# Side-chain changes in an antibody Fv against YqfC

The site on sporulation protein YqfC from Thermoactinomycetaceae poses a mixed chemical problem. Its strands and loops place aliphatic and aromatic side chains beside charged ones, so a binder must cover nonpolar surface while finding partners for the polar groups it shields from water.

Target sequence: MRKIGDHLKKTASNWLDIPQDVATNVPRVMITGSHRVHVVNHLGVVRFRDTEIRIKTVKETLFITGKGLTIQAIHSEELWVEGEIAEVKFGE

Starting Fv: VH: QVQLVQSGAEVKKPGSSVKVSCKASGGSVINLPLHWVRQAPGQGLEYLGYILMFLEYANYNEKFKGRVTITADKSTSTAYMELSSLRSEDTAVYYCARLDFSSFFNDPDYWGQGTMVTVSS VL: DVVMTQSPLSLPVTLGQPASISCRSSQSIDPSSGITTLYWFQQRPGQSPRRLIYKISNRDSGVPDRFSGSGSGTDFTLKISRVEAEDVGVYYCMQRHYMNLTFGQGTKLEIK

Predicted complex (target, then binder):
Amino acid sequence: MRKIGDHLKKTASNWLDIPQDVATNVPRVMITGSHRVHVVNHLGVVRFRDTEIRIKTVKETLFITGKGLTIQAIHSEELWVEGEIAEVKFGE
Amino acid sequence: QVQLVQSGAEVKKPGSSVKVSCKASGGSVINLPLHWVRQAPGQGLEYLGYILMFLEYANYNEKFKGRVTITADKSTSTAYMELSSLRSEDTAVYYCARLDFSSFFNDPDYWGQGTMVTVSS
Amino acid sequence: DVVMTQSPLSLPVTLGQPASISCRSSQSIDPSSGITTLYWFQQRPGQSPRRLIYKISNRDSGVPDRFSGSGSGTDFTLKISRVEAEDVGVYYCMQRHYMNLTFGQGTKLEIK
Repeated sequence: MRKIGDHLKKTASNWLDIPQDVATNVPRVMITGSHRVHVVNHLGVVRFRDTEIRIKTVKETLFITGKGLTIQAIHSEELWVEGEIAEVKFGE
Repeated sequence: QVQLVQSGAEVKKPGSSVKVSCKASGGSVINLPLHWVRQAPGQGLEYLGYILMFLEYANYNEKFKGRVTITADKSTSTAYMELSSLRSEDTAVYYCARLDFSSFFNDPDYWGQGTMVTVSS
Repeated sequence: DVVMTQSPLSLPVTLGQPASISCRSSQSIDPSSGITTLYWFQQRPGQSPRRLIYKISNRDSGVPDRFSGSGSGTDFTLKISRVEAEDVGVYYCMQRHYMNLTFGQGTKLEIK
């Protein structure tokens, strides 16, 4: 019991990933003004340009388009985009 | 505790290249942009560019585009800055830095110790 | 391209007296979106730079309250209300525009 608990602590403390086998874990997207997008339950960034960011989710790809886009931080379950946001949509 | 440790000083001839390493440890350093800044002796700070280590995506100050290449190895949490076609004007201390410019976090900045690159015949 | 111009470039100050450093941007800075804003950095002799003020007027953690930043438009100021011996060094303003960073020339603060 103690060894299993210690292993889980080490795994959790190194880098946390969102469980990718959770089929019902839908993305949550919060848009603040026209300059910030906060994404929860992402499955990773599949394309990054300063005009377009593509983010994989459970079912669909999230497209964020605009100007001067950057990812200010990324964690296993959350990421934060800043820039001039023109469009946020799901596709393909 | 975030730490950035850079490679040692280098002496280079004009026309050659230099590659400076910056190894990150502690915290989630690969999750934030890593910036490169240089400082010629007795002069001010000059920005070179940054890398998003988790994407291996780099962007450069237009002034250095074509001569600077910034890369990363995520498995070792190490970023690299390579400057080619060296001139005497490239003699400087080269810094890597983790700078949090986001509106989401209030993390302190972390700087490497600097790497002196001397370009001379 | 933006040019950040500091004044003065050399600033001798008597211990305990105030100091003021000016930074002028060639283009107006509107910080309301958080995409374009201004920072101040300190570099003590023989050390790496350190962020001092973020987003014009906010002190970083561990920065004494004798430091203050202010300004708008093209004109920005760093003030030290009472200069101490540990304040010796070079001070840089820096404009951030998206992820493009532009430093001023630096102001060397020294004790008379």

All structures and effects described here come from computational prediction, not measurement. Residues are numbered sequentially along each chain, without an antibody scheme.

In the starting design, heavy CDR-H2 covers target Val45, Phe48 and Ile74, while CDR-H1 lies along target Ala73 to His75. CDR-H3 reaches target Arg36, Trp80 and Glu82, and the light chain meets the region around target His35 and Glu82 to Glu84. Each mutant is made from, and compared with, the best design so far, called the working design.

## Leucine in place of heavy Phe54

Leucine in place of heavy Phe54 has a favorable predicted effect on binding. Both side chains rest against target Ile74, but in the mutant heavy Pro33 also reaches target Gln72 and heavy Leu52 reaches target Ile71. The smaller CDR-H2 residue may let its neighbors settle closer. The change is carried forward.

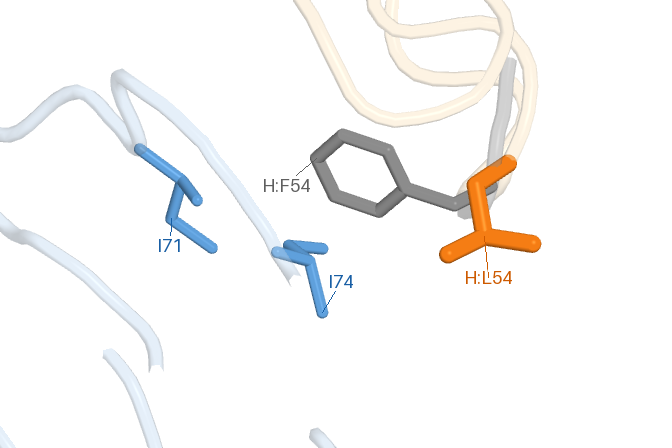
Leucine (orange) in place of heavy Phe54 (gray), with target Ile71 and Ile74 in blue. Only one of the repeated predictions is pictured each time, with dashes for its possible hydrogen bonds; some don't hold up in repeat predictions, and the text doesn't count them.

## Histidine in place of light Ile35

Histidine in place of light Ile35 hurts modelled binding. The CDR-L1 isoleucine touches target His35 and Gly83, whereas histidine meets target Glu84 instead, and light Ser33 also parts from target His35. A polar ring probably fits this spot less well than an aliphatic group. Isoleucine stays.

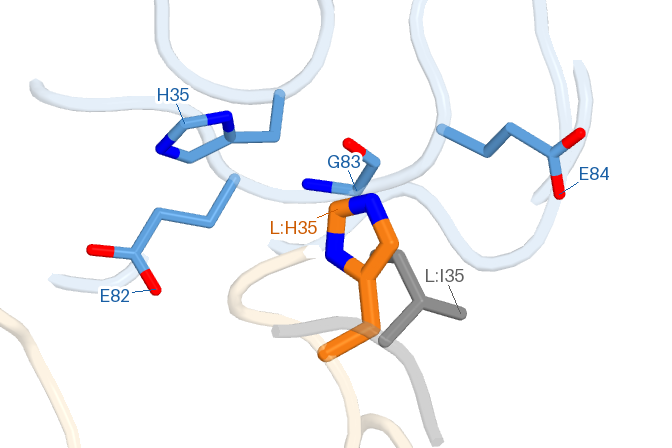
Histidine in place of light Ile35, with target His35, Glu82, Gly83 and Glu84.

## Aspartate in place of heavy Leu32

With aspartate in place of heavy Leu32, predicted binding is greatly reduced. The CDR-H1 leucine lies against target Ala73, while the mutant cannot be placed reliably on the target. One plausible cause is the cost of stripping water from a short carboxylate beside a methyl group. The change is dropped.

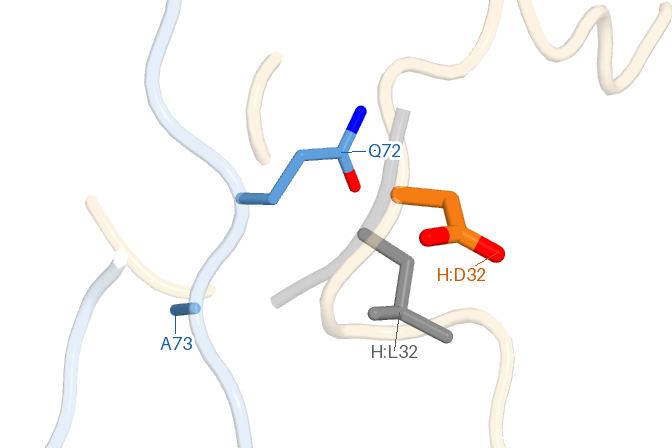
Aspartate in place of heavy Leu32, with target Gln72 and Ala73.

## Phenylalanine in place of light Tyr98

In the mutant with phenylalanine in place of light Tyr98, interaction with the target is expected to be disfavored. The CDR-L3 ring still contacts target Gly68 and Glu84, but loses its hydrogen bond to Glu84 and its contact with target Gly83. Either loss could account for the decline. Tyrosine is retained.

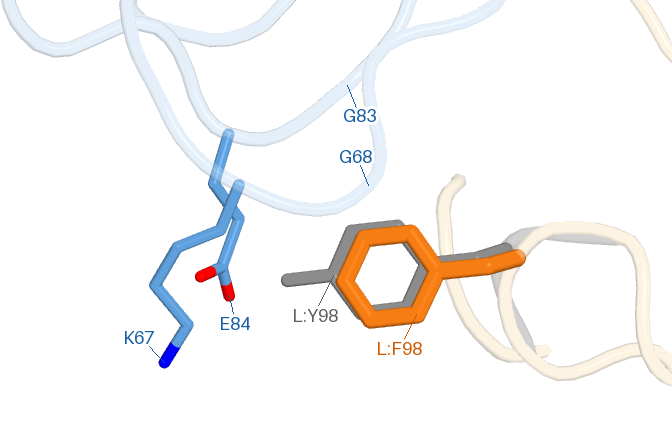
Phenylalanine in place of light Tyr98, with target Gly68, Gly83 and Glu84.

## Tyrosine in place of heavy Pro33

Here tyrosine in place of heavy Pro33 sharply lowers computed binding. Proline sits against target Gln72, and the mutant yields no dependable bound arrangement. The large ring may not fit, or CDR-H1 may need proline's backbone constraint. The working design keeps proline.

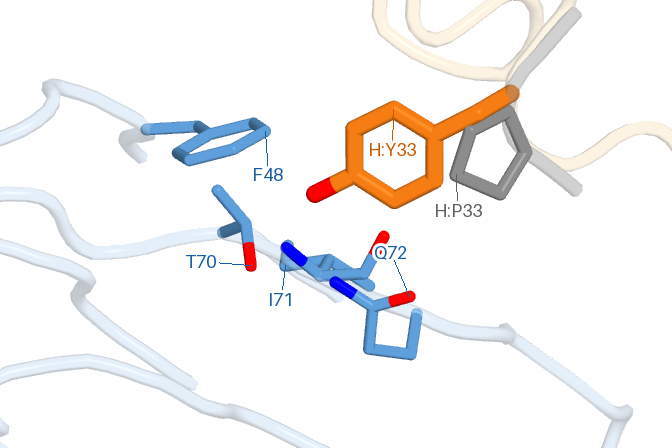
Tyrosine in place of heavy Pro33, laid onto the earlier design's pose, with target Phe48, Thr70, Ile71 and Gln72.

## Arginine in place of heavy Leu32

The predicted effect of arginine in place of heavy Leu32 is strongly favorable. Arginine contacts target Ala73 as leucine does. Unlike aspartate, it has a long hydrocarbon stem that could cover the alanine while leaving the charge in water, though the unchanged contacts do not explain so large a gain. Arginine joins the working design.

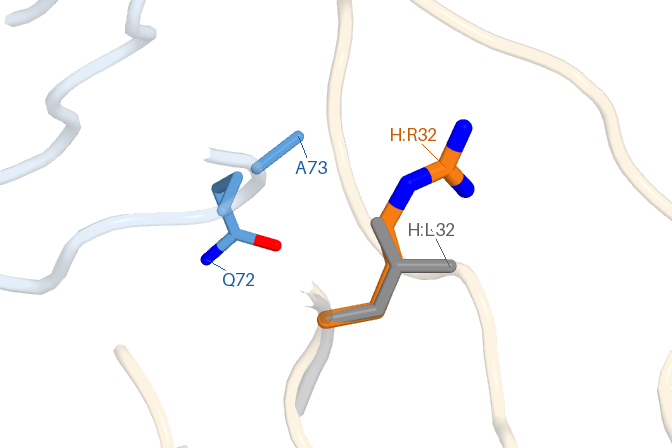
Arginine in place of heavy Leu32, with target Gln72 and Ala73.

## Lysine in place of heavy Ser103 and phenylalanine in place of light Ser33

Lysine in place of heavy Ser103, evaluated with phenylalanine in place of light Ser33, hurts predicted binding. The CDR-H3 serine hydrogen bonds to target Arg36 and Glu82, whereas lysine finds no lasting partner, and heavy Ser102 loses target Gln72. The light-chain phenylalanine preserves the contact with target His35. The lost hydrogen bonds are the likelier cause, but neither change is tested alone. Both are dropped.

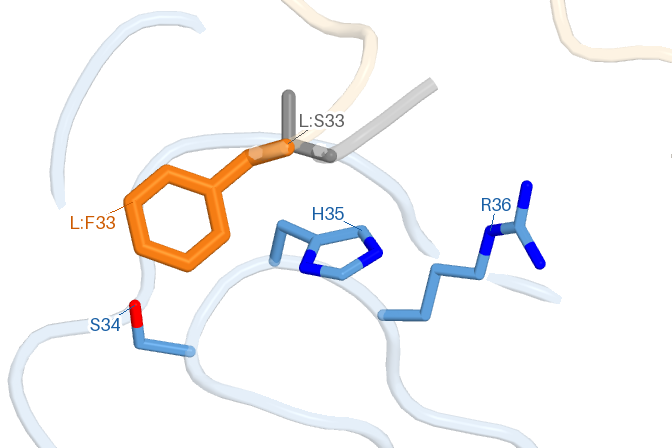
Phenylalanine in place of light Ser33, with target Ser34, His35 and Arg36.

## Arginine in place of heavy Leu55

With arginine in place of heavy Leu55, binding is expected to be much weaker. This CDR-H2 leucine nestles among target Val45, Phe48 and Ile74, and the mutant's placement on the target is uncertain. These nonpolar side chains presumably offer little to offset a buried charge. Leucine stays.

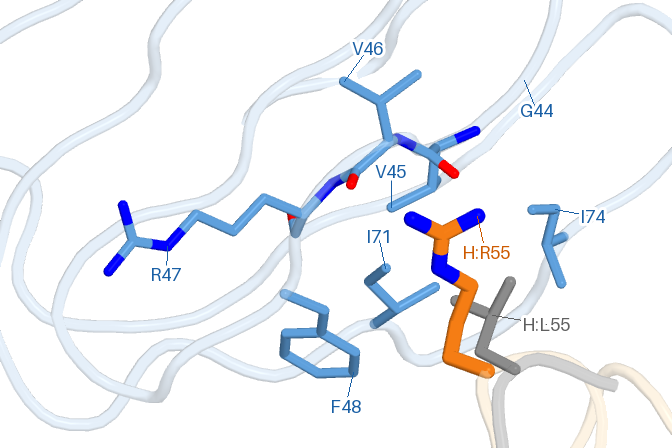
Arginine in place of heavy Leu55, laid onto the earlier design's pose, with target residues including Val45, Phe48 and Ile74.

## Isoleucine in place of heavy Phe101 and valine in place of light Ile29

In the mutant with isoleucine in place of heavy Phe101 and valine in place of light Ile29, the modelled interaction is favored. Neither position, in CDR-H3 and CDR-L1 respectively, touches the target consistently before or after, so contacts do not explain the gain. Light Tyr98 even loses its hydrogen bond to target Glu84, suggesting that this bond is dispensable. Both changes are carried forward, their separate contributions unknown.

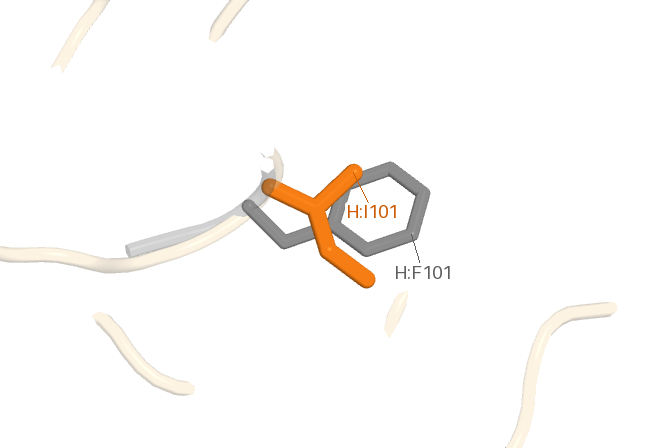
Isoleucine in place of heavy Phe101, with no target residue near enough to be drawn.

## Leucine in place of light Ile35

Here leucine in place of light Ile35 keeps predicted binding about steady. Both isomers contact target His35, Glu82 and Gly83. Taken with the histidine mutant, this suggests that aliphatic character matters more than branching. The working design keeps isoleucine.

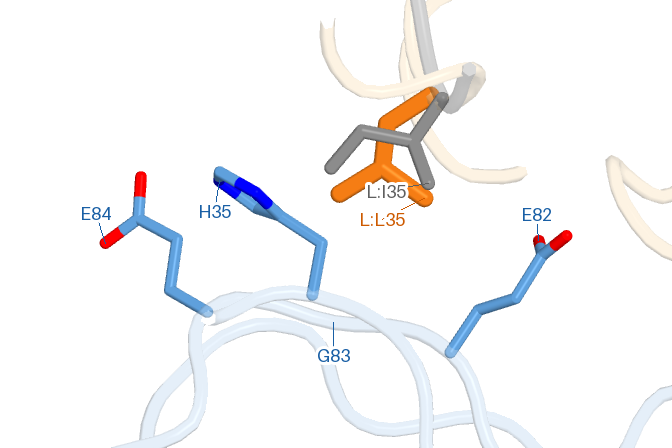
Leucine in place of light Ile35, with target His35, Glu82 and Gly83.

## Tyrosine in place of heavy Phe104

Tyrosine in place of heavy Phe104 has essentially no computed effect on binding. Either CDR-H3 ring lies against target Arg36, Trp80, Val81 and Glu82. Tyrosine adds hydrogen bonds to the backbone of target Val37 and Val81, and heavy Arg32 now bonds to the backbone of target Gln72. These bonds may only repay those given up with water. Phenylalanine is retained.

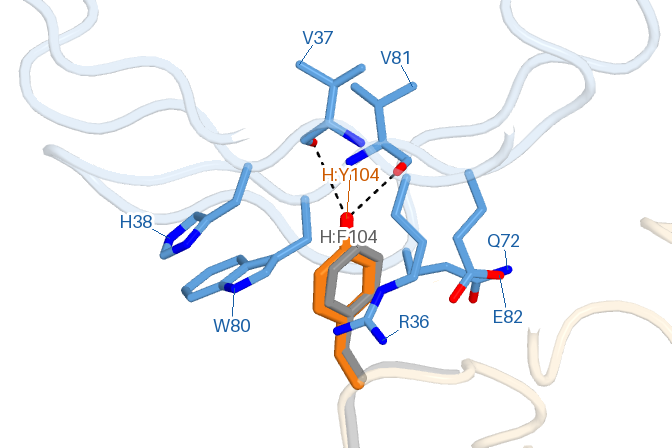
Tyrosine in place of heavy Phe104, with target residues including Arg36, Val37, Trp80 and Val81.

## Valine in place of heavy Leu52 and tyrosine in place of heavy Leu55

Valine in place of heavy Leu52, evaluated with tyrosine in place of heavy Leu55, hurts modelled binding. Heavy position 52 trades target Ile71 and Ile74 for Phe48, while tyrosine keeps leucine's partners, target Val45, Phe48 and Ile74. Heavy Leu54 loses target Ile74, although heavy Tyr50 now touches and hydrogen bonds to target Thr70 and heavy Tyr57 reaches target Arg49. Poorer coverage of the isoleucines may outweigh these additions, but the cost cannot be assigned to either change. Neither is kept.

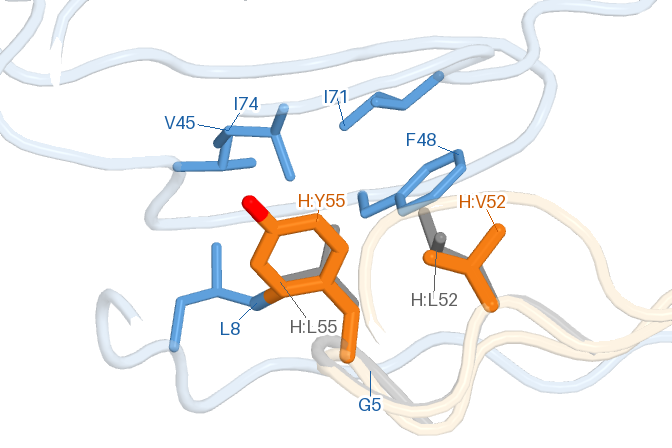
Valine in place of heavy Leu52 and tyrosine in place of heavy Leu55, with the old binder laid onto the new pose beside target Val45, Phe48, Ile71 and Ile74.

## Threonine in place of heavy Ser102 and histidine in place of light Arg96

With threonine in place of heavy Ser102 and histidine in place of light Arg96, predicted binding is severely reduced. Threonine keeps target Gln72 and also touches target Glu82. Histidine has no stable target contact, so the CDR-L3 salt bridge to Glu82 disappears, and heavy Ser103 loses its hydrogen bonds to target Arg36 and Glu82. Light Ile35 gains target Glu84, and light Tyr98 reaches target Lys67 and bonds again to Glu84, apparently without compensating. Disruption around Glu82 is the probable cause, and either change could contribute. Both are dropped.

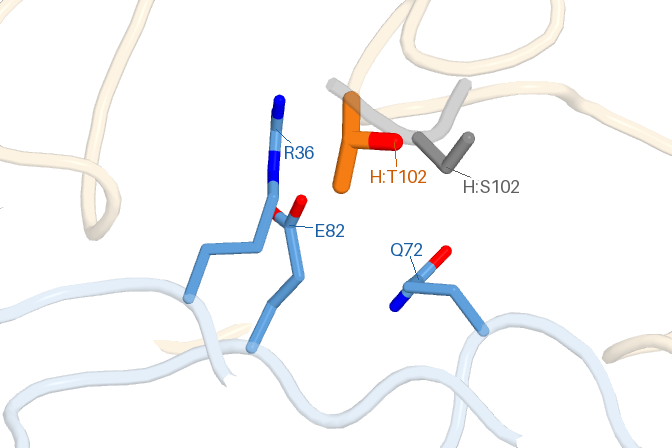
Threonine in place of heavy Ser102, with target Arg36, Gln72 and Glu82.

## Threonine in place of light Ser33

In the mutant with threonine in place of light Ser33, the interaction is expected to be largely unaffected. Both residues touch target His35, and the added methyl group finds no new partner. Serine stays.

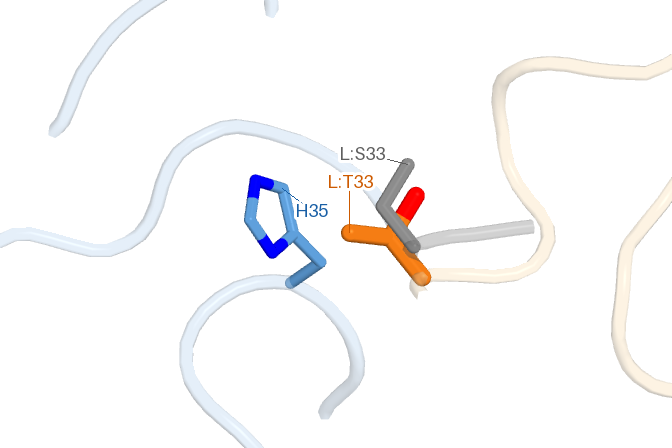
Threonine in place of light Ser33, with target His35.

## Serine in place of light Met99

Here serine in place of light Met99 keeps computed binding roughly steady. The CDR-L3 methionine leans on target Thr70, which serine only grazes, so that contact seems to contribute little. The working design keeps methionine.

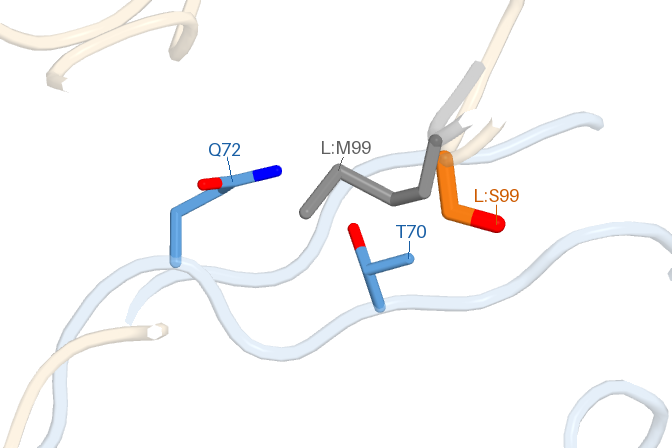
Serine in place of light Met99, with target Thr70 and Gln72.

## The resulting design and the site's preferences

The best design overall has arginine in place of heavy Leu32, leucine in place of heavy Phe54, isoleucine in place of heavy Phe101 and valine in place of light Ile29. It is predicted to bind far better than the start, and its interface is modelled with confidence.

Final Fv: VH: QVQLVQSGAEVKKPGSSVKVSCKASGGSVINRPLHWVRQAPGQGLEYLGYILMLLEYANYNEKFKGRVTITADKSTSTAYMELSSLRSEDTAVYYCARLDISSFFNDPDYWGQGTMVTVSS VL: DVVMTQSPLSLPVTLGQPASISCRSSQSVDPSSGITTLYWFQQRPGQSPRRLIYKISNRDSGVPDRFSGSGSGTDFTLKISRVEAEDVGVYYCMQRHYMNLTFGQGTKLEIK

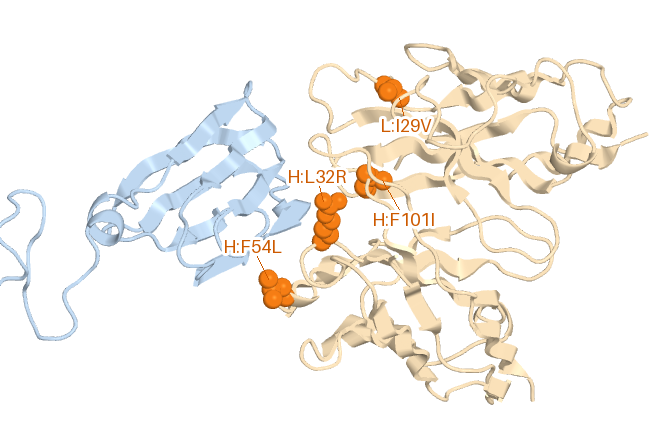
The whole final complex, with the target pale blue, the binder pale orange and the side chains that differ from the start as orange spheres.

Over target Val45, Phe48, Ile71 and Ile74, the predictions favor leucines at heavy positions 52, 54 and 55. Beside heavy Asn31, which hydrogen bonds to target Ile74 and His75, they favor arginine at heavy 32 and proline at heavy 33. Around target Arg36 and Glu82, they favor the polar network of heavy Ser103 and light Arg96, flanked by an aromatic ring at heavy 104, an aliphatic residue at light 35 and tyrosine at light 98. Away from direct contact, heavy Ile101 and light Val29 are favored as a pair, while light positions 33 and 99 tolerate threonine and serine respectively.

The predictions argue most strongly against arginine at heavy 55, aspartate at heavy 32, a bulky ring at heavy 33 and changes that deprive target Glu82 of its partners. Extra hydrogen bonds do not by themselves ensure better predicted binding.